# Side-chain replacements in a minibinder against peroxisomal membrane protein 11C

The target was peroxisomal membrane protein 11C from Cucujiformia, a group of beetles, and the sequence used may represent a single domain. Its binding site was largely helical, mixing aromatic and aliphatic surfaces with charged patches.

Target sequence: MLMKVLDEICLLLETYKGRDKILRTLCYTTRLIGGLQENQEIAKKLLRFSSVMSDTRATLRLLDDLPMLQYNIQYGFGSQEPDKFMAQLGVLTNVIDQVYFPIEKMAWLAEHNLISGVNNSKWDTASSICWVLSIYLTLTKTLRYIAVLRKHEKCNSK

Starting minibinder, 64 residues: GAEGYFGPMFEENAPEAADMSDDEIAALVIATKLDPDHRDEGKKGVDSLLFILQLRAEERAEQQ

The two are predicted to dock like this:
């Protein structure tokens, strides 16, 4: 039993995806506990730990541009989607996500004083707008699929 | 599985997601997308889950 658990944990840690999931869990868990902690000394330590994990994740995202580009090229114009509307939503989401990553990098560079003359706040705002648009488009796709599934479920049960 | 290439996205999520209800998959999609650190891995996971929903919708439509 211990060997099986260790094997699974090591498999997770041997991949970038697994390590990032661990970092994300640590980031949000410690932030939640820190926000609920009444002892201010413990709260500061937990929130600082969460901040370090979040900064680590942000730095690792700098390397995601090429995998994102490869993925978006493989998605293409969405011919695998069930209809044209869904394909258009997918392509639009991919375009927004592809623009989002360079914008985030400009904000990261400005935040760390690696470039001059750039207003970090403006680039952070631009990246937030892209994120909201991506969420909206994804929500639209999700609701459309759920509506189709509920329509067929309703018909099948009658 | 986790072979380190960016081919069909459902290989990473398909076994576990196969037992999830349609509503649970939709909730997971939205929860993943709301991650404020928005990143490449979250996007691939979201699209894999949406692909599962697409397959379920197509399967049910074909049974009509």
């Amino acid at each position: 039993m211990l060997m099986k658990v260790l094997d699974e944990i090591c498999l997770l840690l041997e991949t970038y995806k697994g390590r990032d999931k661990i970092l994300r869990t640590l980031c949000y868990t410690t932030r939640l506990i820190g926000g609920l902690q009444e002892n201010q000394e413990i709260a500061k330590k937990l929130l600082r730990f969460s901040s370090v994990m979040s900064d680590t994740r942000a730095t690792l995202r700098l390397l995601d541009d090429l995998p994102m580009l490869q993925y978006n090229i493989q998605y293409g114009f969405g011919s695998q989607e069930p209809d044209k509307f869904m394909a258009q939503l997918g392509v639009l989401t991919n375009v927004i996500d592809q623009v989002y990553f360079p914008i985030e990098k400009m904000a990261w560079l400005a935040e760390h004083n690696l470039i001059s003359g750039v207003n970090n706040s403006k680039w952070d705002t631009a990246s937030s707008i892209c994120w909201v648009l991506s969420i909206y488009l994804t929500l639209t796709k999700t609701l459309r699929y759920i509506a189709v599934l509920r329509k067929h479920e309703k018909c099948n049960s009658k | 599985g986790a072979e380190g290439y960016f081919g069909p996205m459902f290989e990473e999520n398909a076994p576990e997601a196969a037992d999830m209800s349609d509503d649970e998959i939709a909730a997971l999609v939205i929860a993943t997308k709301l991650d404020p650190d928005h990143r490449d891995e979250g996007k691939k996971g979201v699209d894999s889950l949406l692909f599962i929903l697409q397959l379920r919708a197509e399967e049910r439509a074909e049974q009509q």

All structures and binding effects described here were computed, and none is an experimental finding. Each mutant was compared with the baseline, the best design up to that point.

## The surface around target Tyr145 and Leu149

The first mutant, P36D with L50R, was predicted to impair binding. Binder Pro36 had only grazed target Trp131, whereas Leu50, in helix 4, had rested against target Thr142 and Tyr145. A charge may suit that surface poorly, but the mutant could not be placed reliably.

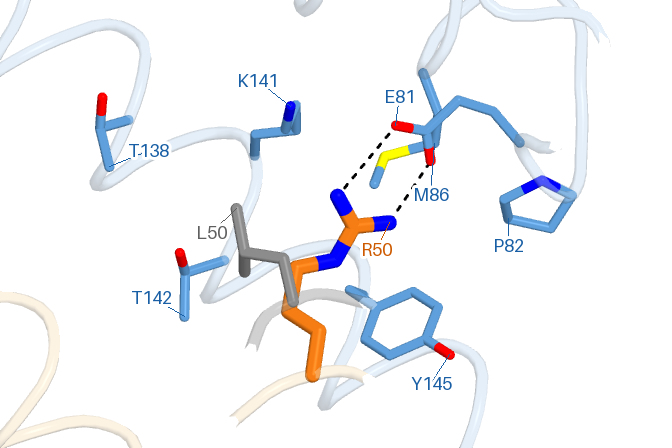
L50R near target Thr142 and Tyr145, with the old side chain gray, the new one orange and target residues blue. These views use one predicted model apiece and draw its polar contacts as dashes; some don't hold up in repeat predictions, and the text doesn't count them.

For D22Y with A57E, predicted binding was weaker. Both original residues had touched target Leu149, from binder helices 3 and 4 respectively. Larger side chains might have crowded it, although the binding geometry was uncertain.

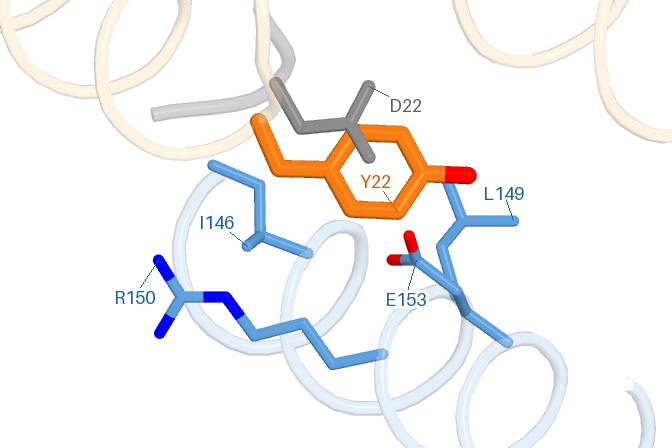
D22Y beside target Ile146, Leu149, Arg150 and Glu153.

## The binder loop and the region around target Tyr71

Together, A2N, H38M and V46Y were predicted to be harmful. Binder Ala2 and the loop residue His38 had lacked steady contacts, and Val46 had only brushed target Thr138. With no dependable model of the mutant complex, the loss went unexplained.

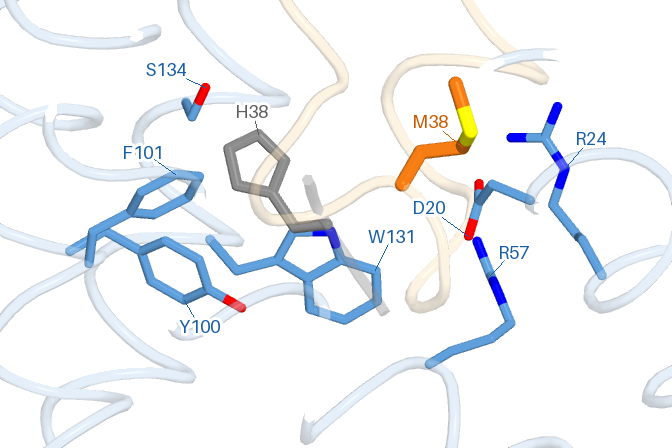
H38M, overlaid on the earlier pose, near target Asp20, Arg24 and Arg57.

D40Y was predicted to improve binding and became the baseline. In helix 4, binder Asp40 had touched target Phe101 while lying close to the like charge of target Asp64. The tyrosine instead lay against target Asp64, Pro67, Met68 and Tyr71. It probably both relieved repulsion and covered more nonpolar surface.

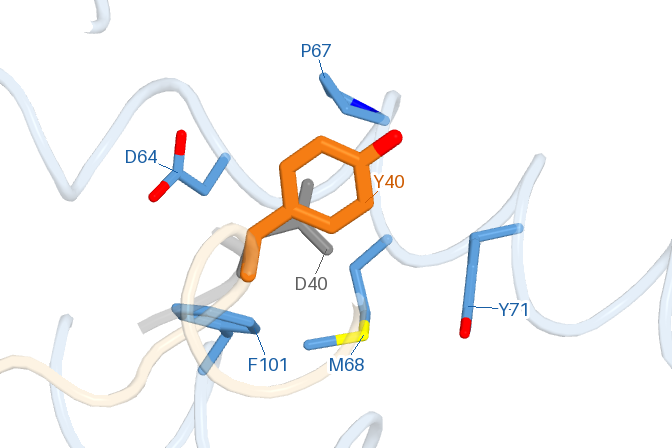
D40Y among target Asp64, Pro67, Met68, Tyr71 and Phe101.

Y5S with D22E left predicted binding essentially unchanged and was not kept. Serine gave up the contacts of binder Tyr5, in helix 1, with target Tyr71, Gln74 and Gln80. Binder Glu22 still touched target Leu149 but avoided the nearby negative charge of Glu153. The effects may have been small or may have cancelled.

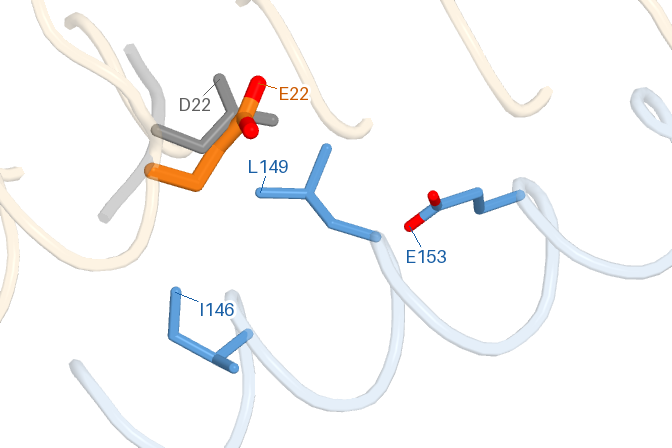
D22E near target Ile146, Leu149 and Glu153.

## The polar patch at target Asp97

The mutant combining V29L, K33W and Q64M was predicted to bind far more weakly. Binder Lys33, in helix 3, had formed a salt bridge with target Asp97 and a hydrogen bond to Ser134, and tryptophan could not supply the charge. However, binder Val29 had also skimmed target Thr138 and Thr142, and Gln64 had hydrogen-bonded to target Asn156. No reliable structure emerged to distinguish these causes.

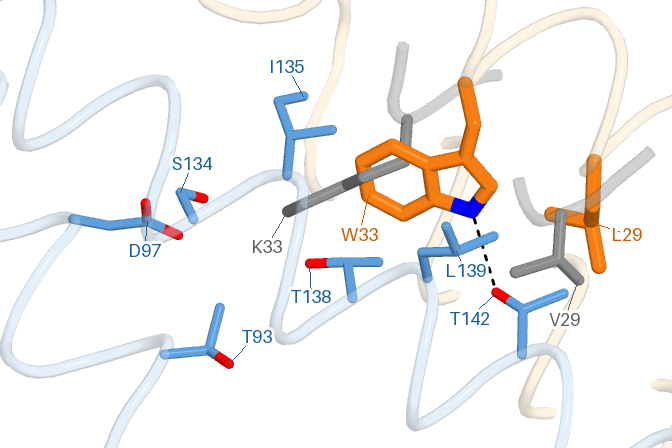
K33W and V29L near target Asp97, Ser134, Thr138 and Thr142.

K33E, Y40F and E41D were predicted to destabilize the complex greatly. Binder Glu33 hydrogen-bonded to target Thr138 but lost the links to Asp97 and Ser134. Binder Phe40 retained the tyrosine's contacts, and Asp41 still touched target Lys17. Charge reversal near Asp97 was therefore the likeliest cause, though it was not tested alone.

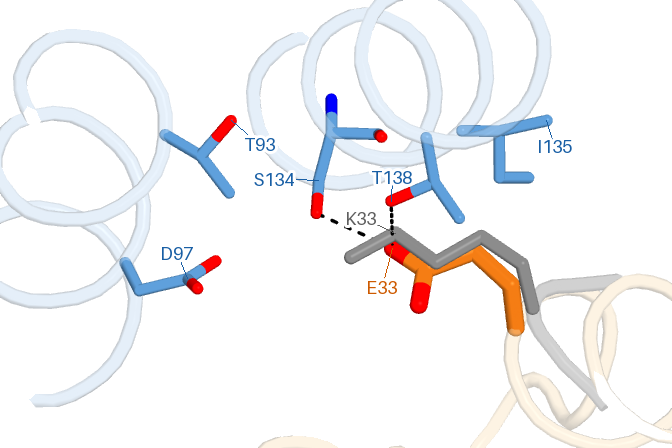
K33E with target Asp97, Ser134 and Thr138.

## The binder's N-terminal helices

The mutant carrying M9E and G45R was predicted to bind more tightly and became the baseline. Position 9, in helix 2, lost its contact with target Tyr71, and neither new side chain engaged the target steadily. Binder His38 now touched target Arg24, but the contacts offered no clear explanation for the gain.

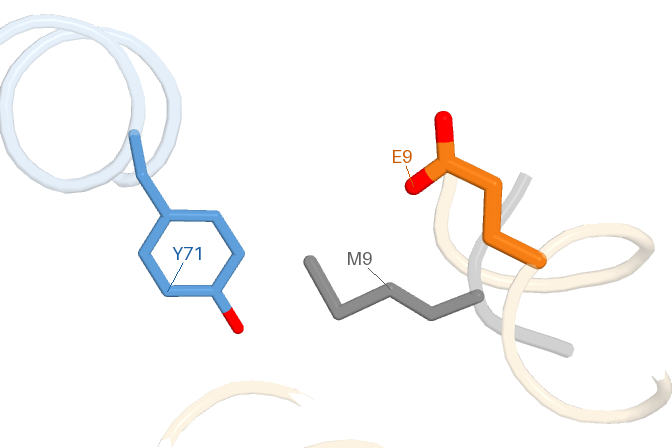
M9E beside target Tyr71.

With A2P, N13T and V46A, predicted binding was stronger, and all were carried forward. None of the new residues held a steady target contact, and the light touch of binder Val46 on target Thr138 disappeared. Elsewhere, binder Glu9 and Glu12 gained salt bridges to target Lys17, and binder His38 hydrogen-bonded to target Asp20, while packing on target Gln80 and Ile135 was lost. The benefit may have come indirectly from a shift in how the binder sat.

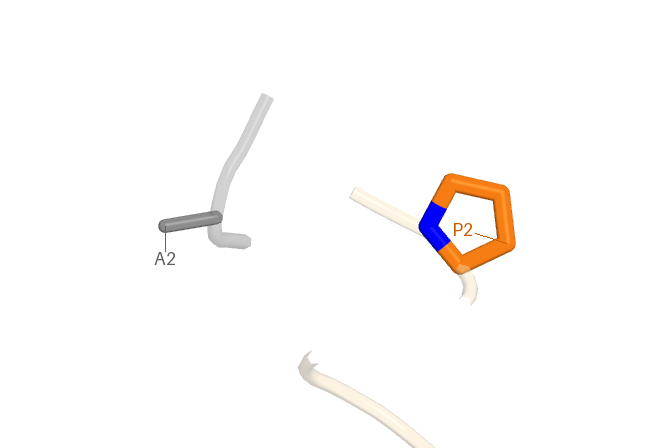
A2P, with the old binder overlaid on the new pose and no target residue near enough to draw.

## The neighborhood of target Tyr100 and Trp131

D22E with R39F made no appreciable difference to predicted binding, and the baseline stood. Binder Glu22 stayed against target Leu149. In helix 4, Arg39 had leaned on target Tyr100 and Trp131, and phenylalanine extended this to Met68, Asp97, Phe101 and Ser134. Losses elsewhere, including the salt bridge from binder Asp35 to target Arg24, may have offset the broader packing.

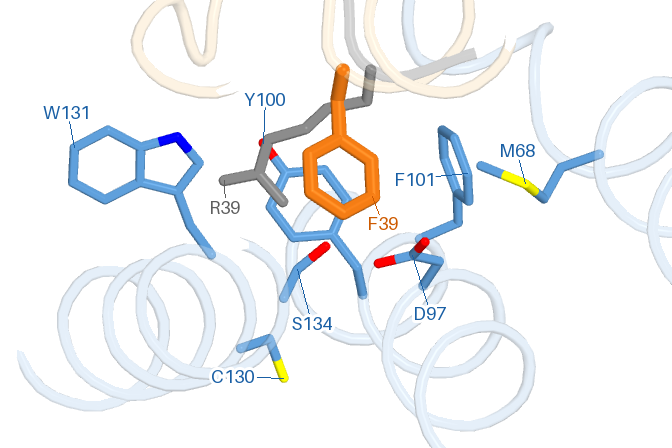
R39F among target Met68, Asp97, Tyr100, Phe101 and Trp131.

R39P alone was predicted to be harmless but brought no gain and was set aside. Proline touched target Tyr100 and Phe101 and no longer reached Trp131. Position 39 apparently needed neither a charge nor a long side chain.

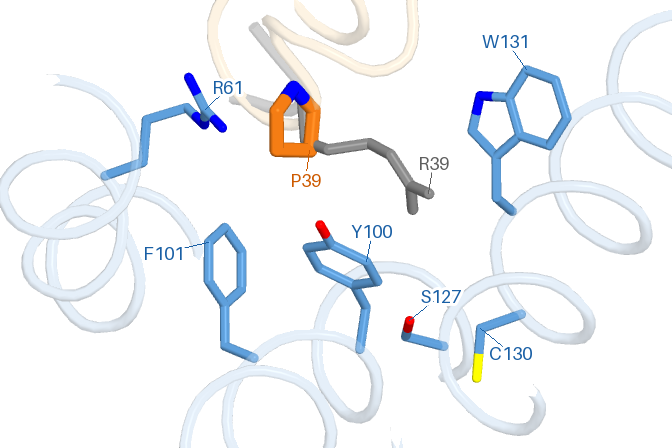
R39P near target Tyr100, Phe101 and Trp131.

Predicted binding was similarly unaffected by K33R, which was not adopted. Arginine preserved the salt bridge to target Asp97 and the hydrogen bond to Ser134, while the backbone hydrogen bond to Trp131 was lost. Positive charge seemed to matter more here than exact shape.

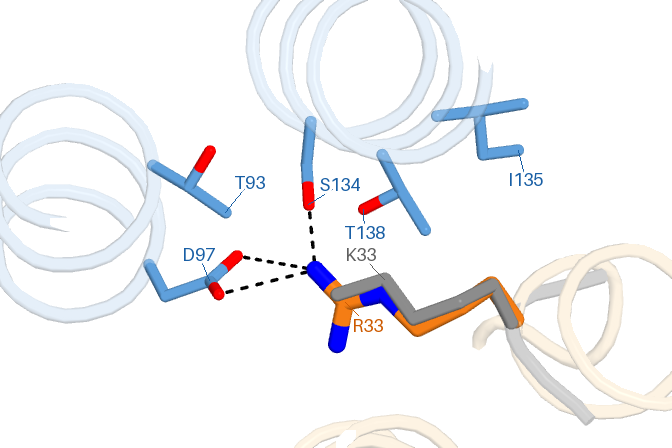
K33R with target Asp97, Ser134 and Thr138.

## Helix 4 and the interface margins

Y40E, Q54E and R60K were predicted to impair binding severely. Binder Glu40 lost contact with target Tyr71 and Asp64 and returned a negative charge to that region. Binder Glu54 lost the glutamine's hydrogen bonds to target Tyr145 and the Gln80 backbone, and lay near target Glu81. Binder Lys60 gained a salt bridge to target Glu153, but the two new acids plausibly outweighed it.

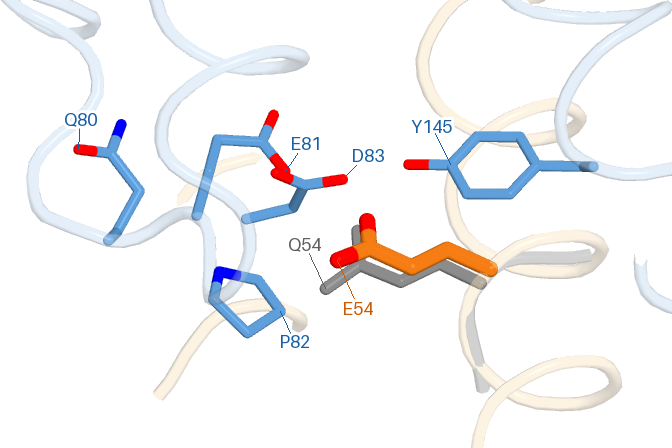
Q54E beside target Gln80, Glu81, Pro82 and Tyr145.

For Y5M with R56I, predicted binding was much weaker. Binder Tyr5 had lain against target Tyr71, Gln74 and Tyr75, while Arg56 had scarcely reached target Leu149. Serine had been tolerated at position 5 in an earlier mutant, so losing the ring was not an obvious explanation, and the mutant's placement was uncertain.

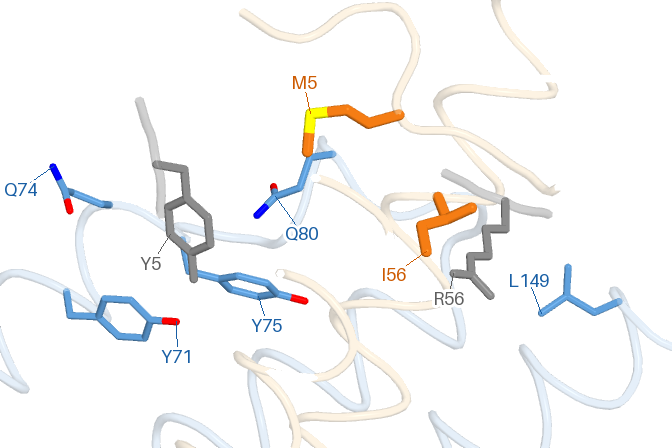
Y5M and R56I, overlaid on the earlier pose, with target Tyr71, Gln74, Tyr75 and Leu149.

E12L with L34K was predicted to be neutral, leaving the baseline in place. Binder Leu12 forfeited the salt bridge to target Lys17. Binder Lys34 settled against target Ile135, which the leucine had only grazed. The salt bridge seemed dispensable, unless the new packing compensated for it.

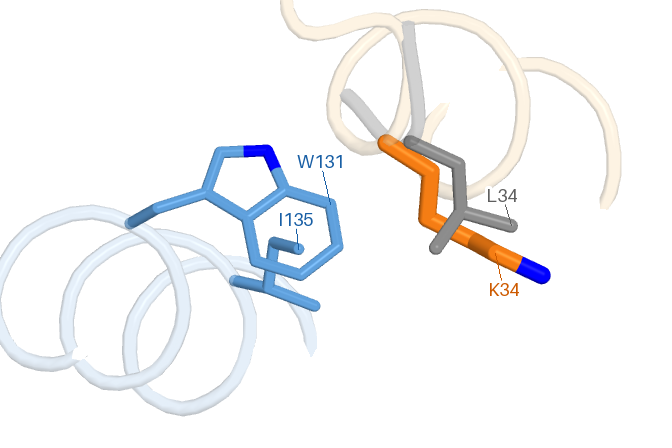
L34K near target Trp131 and Ile135.

D23M, K33W and D47W were predicted to be very harmful. They removed the binder side chains that had formed salt bridges with target Arg150 and Asp97 and a hydrogen bond to target Tyr71, respectively. Bulky, largely nonpolar groups probably matched these partners poorly, although no trustworthy structure was obtained.

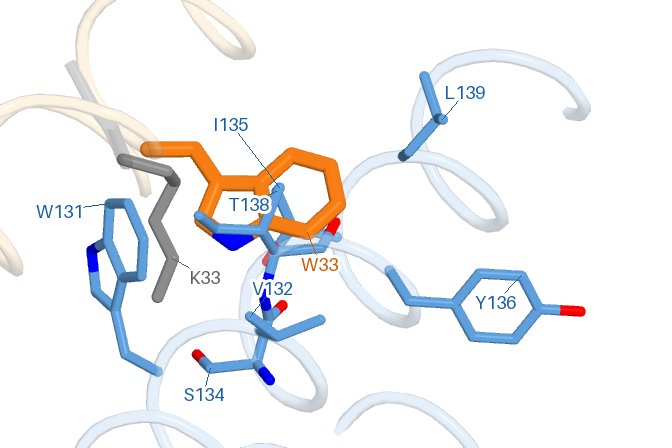
K33W, overlaid on the earlier pose, near target Trp131, Ser134, Ile135 and Thr138.

L53T was predicted to destabilize the complex and was discarded. Binder Leu53 had spanned target Tyr145 and Leu149, but the shorter, more polar threonine reached only Leu149. Reduced hydrophobic packing was a likely cause, although the binder's salt bridges from Glu9 and Glu12 to target Lys17 also disappeared.

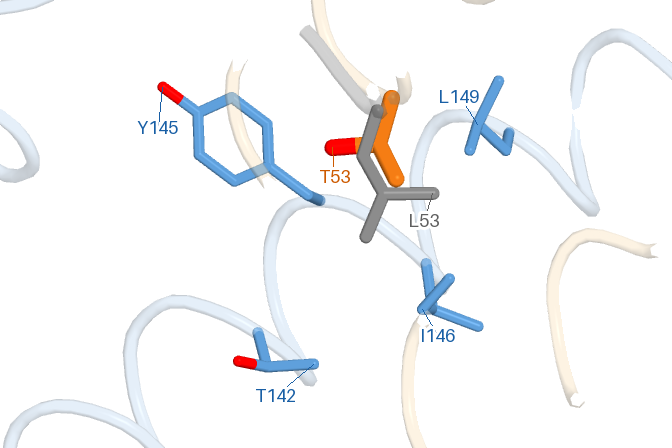
L53T beside target Tyr145, Ile146 and Leu149.

## The interface as a whole

The best design carried A2P, M9E, N13T, D40Y, G45R and V46A. It was predicted to bind far more tightly than the starting design, with a confidently modelled interface.

Final sequence: GPEGYFGPEFEETAPEAADMSDDEIAALVIATKLDPDHRYEGKKRADSLLFILQLRAEERAEQQ

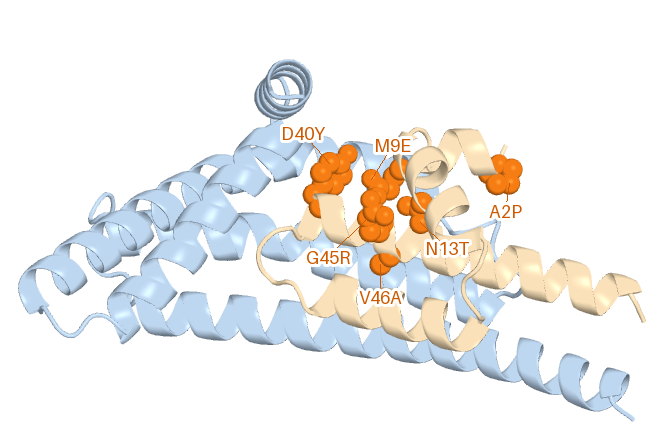
The final complex, with the target pale blue, the binder pale orange and side chains differing from the start as orange spheres.

The predictions favored tyrosine at binder position 40, against target Pro67, Met68 and Tyr71, and leucine at 53, across target Tyr145 and Leu149. Both were supported by single replacements. They also favored lysine or arginine at 33, facing target Asp97. Evidence from combined replacements, which was less direct, supported keeping binder Leu50, Gln54, Asp23 and Asp47. Binder Lys43 also paired with target Asp97 but was never varied, while position 39 accepted quite different side chains.

The changes to avoid, on these predictions, were acids at binder positions 33, 40 and 54, near the target's own acids, tryptophan at 33, and a short polar residue at 53. Additional contacts did not by themselves ensure stronger predicted binding, and some gains arose from replacements with no steady target contact.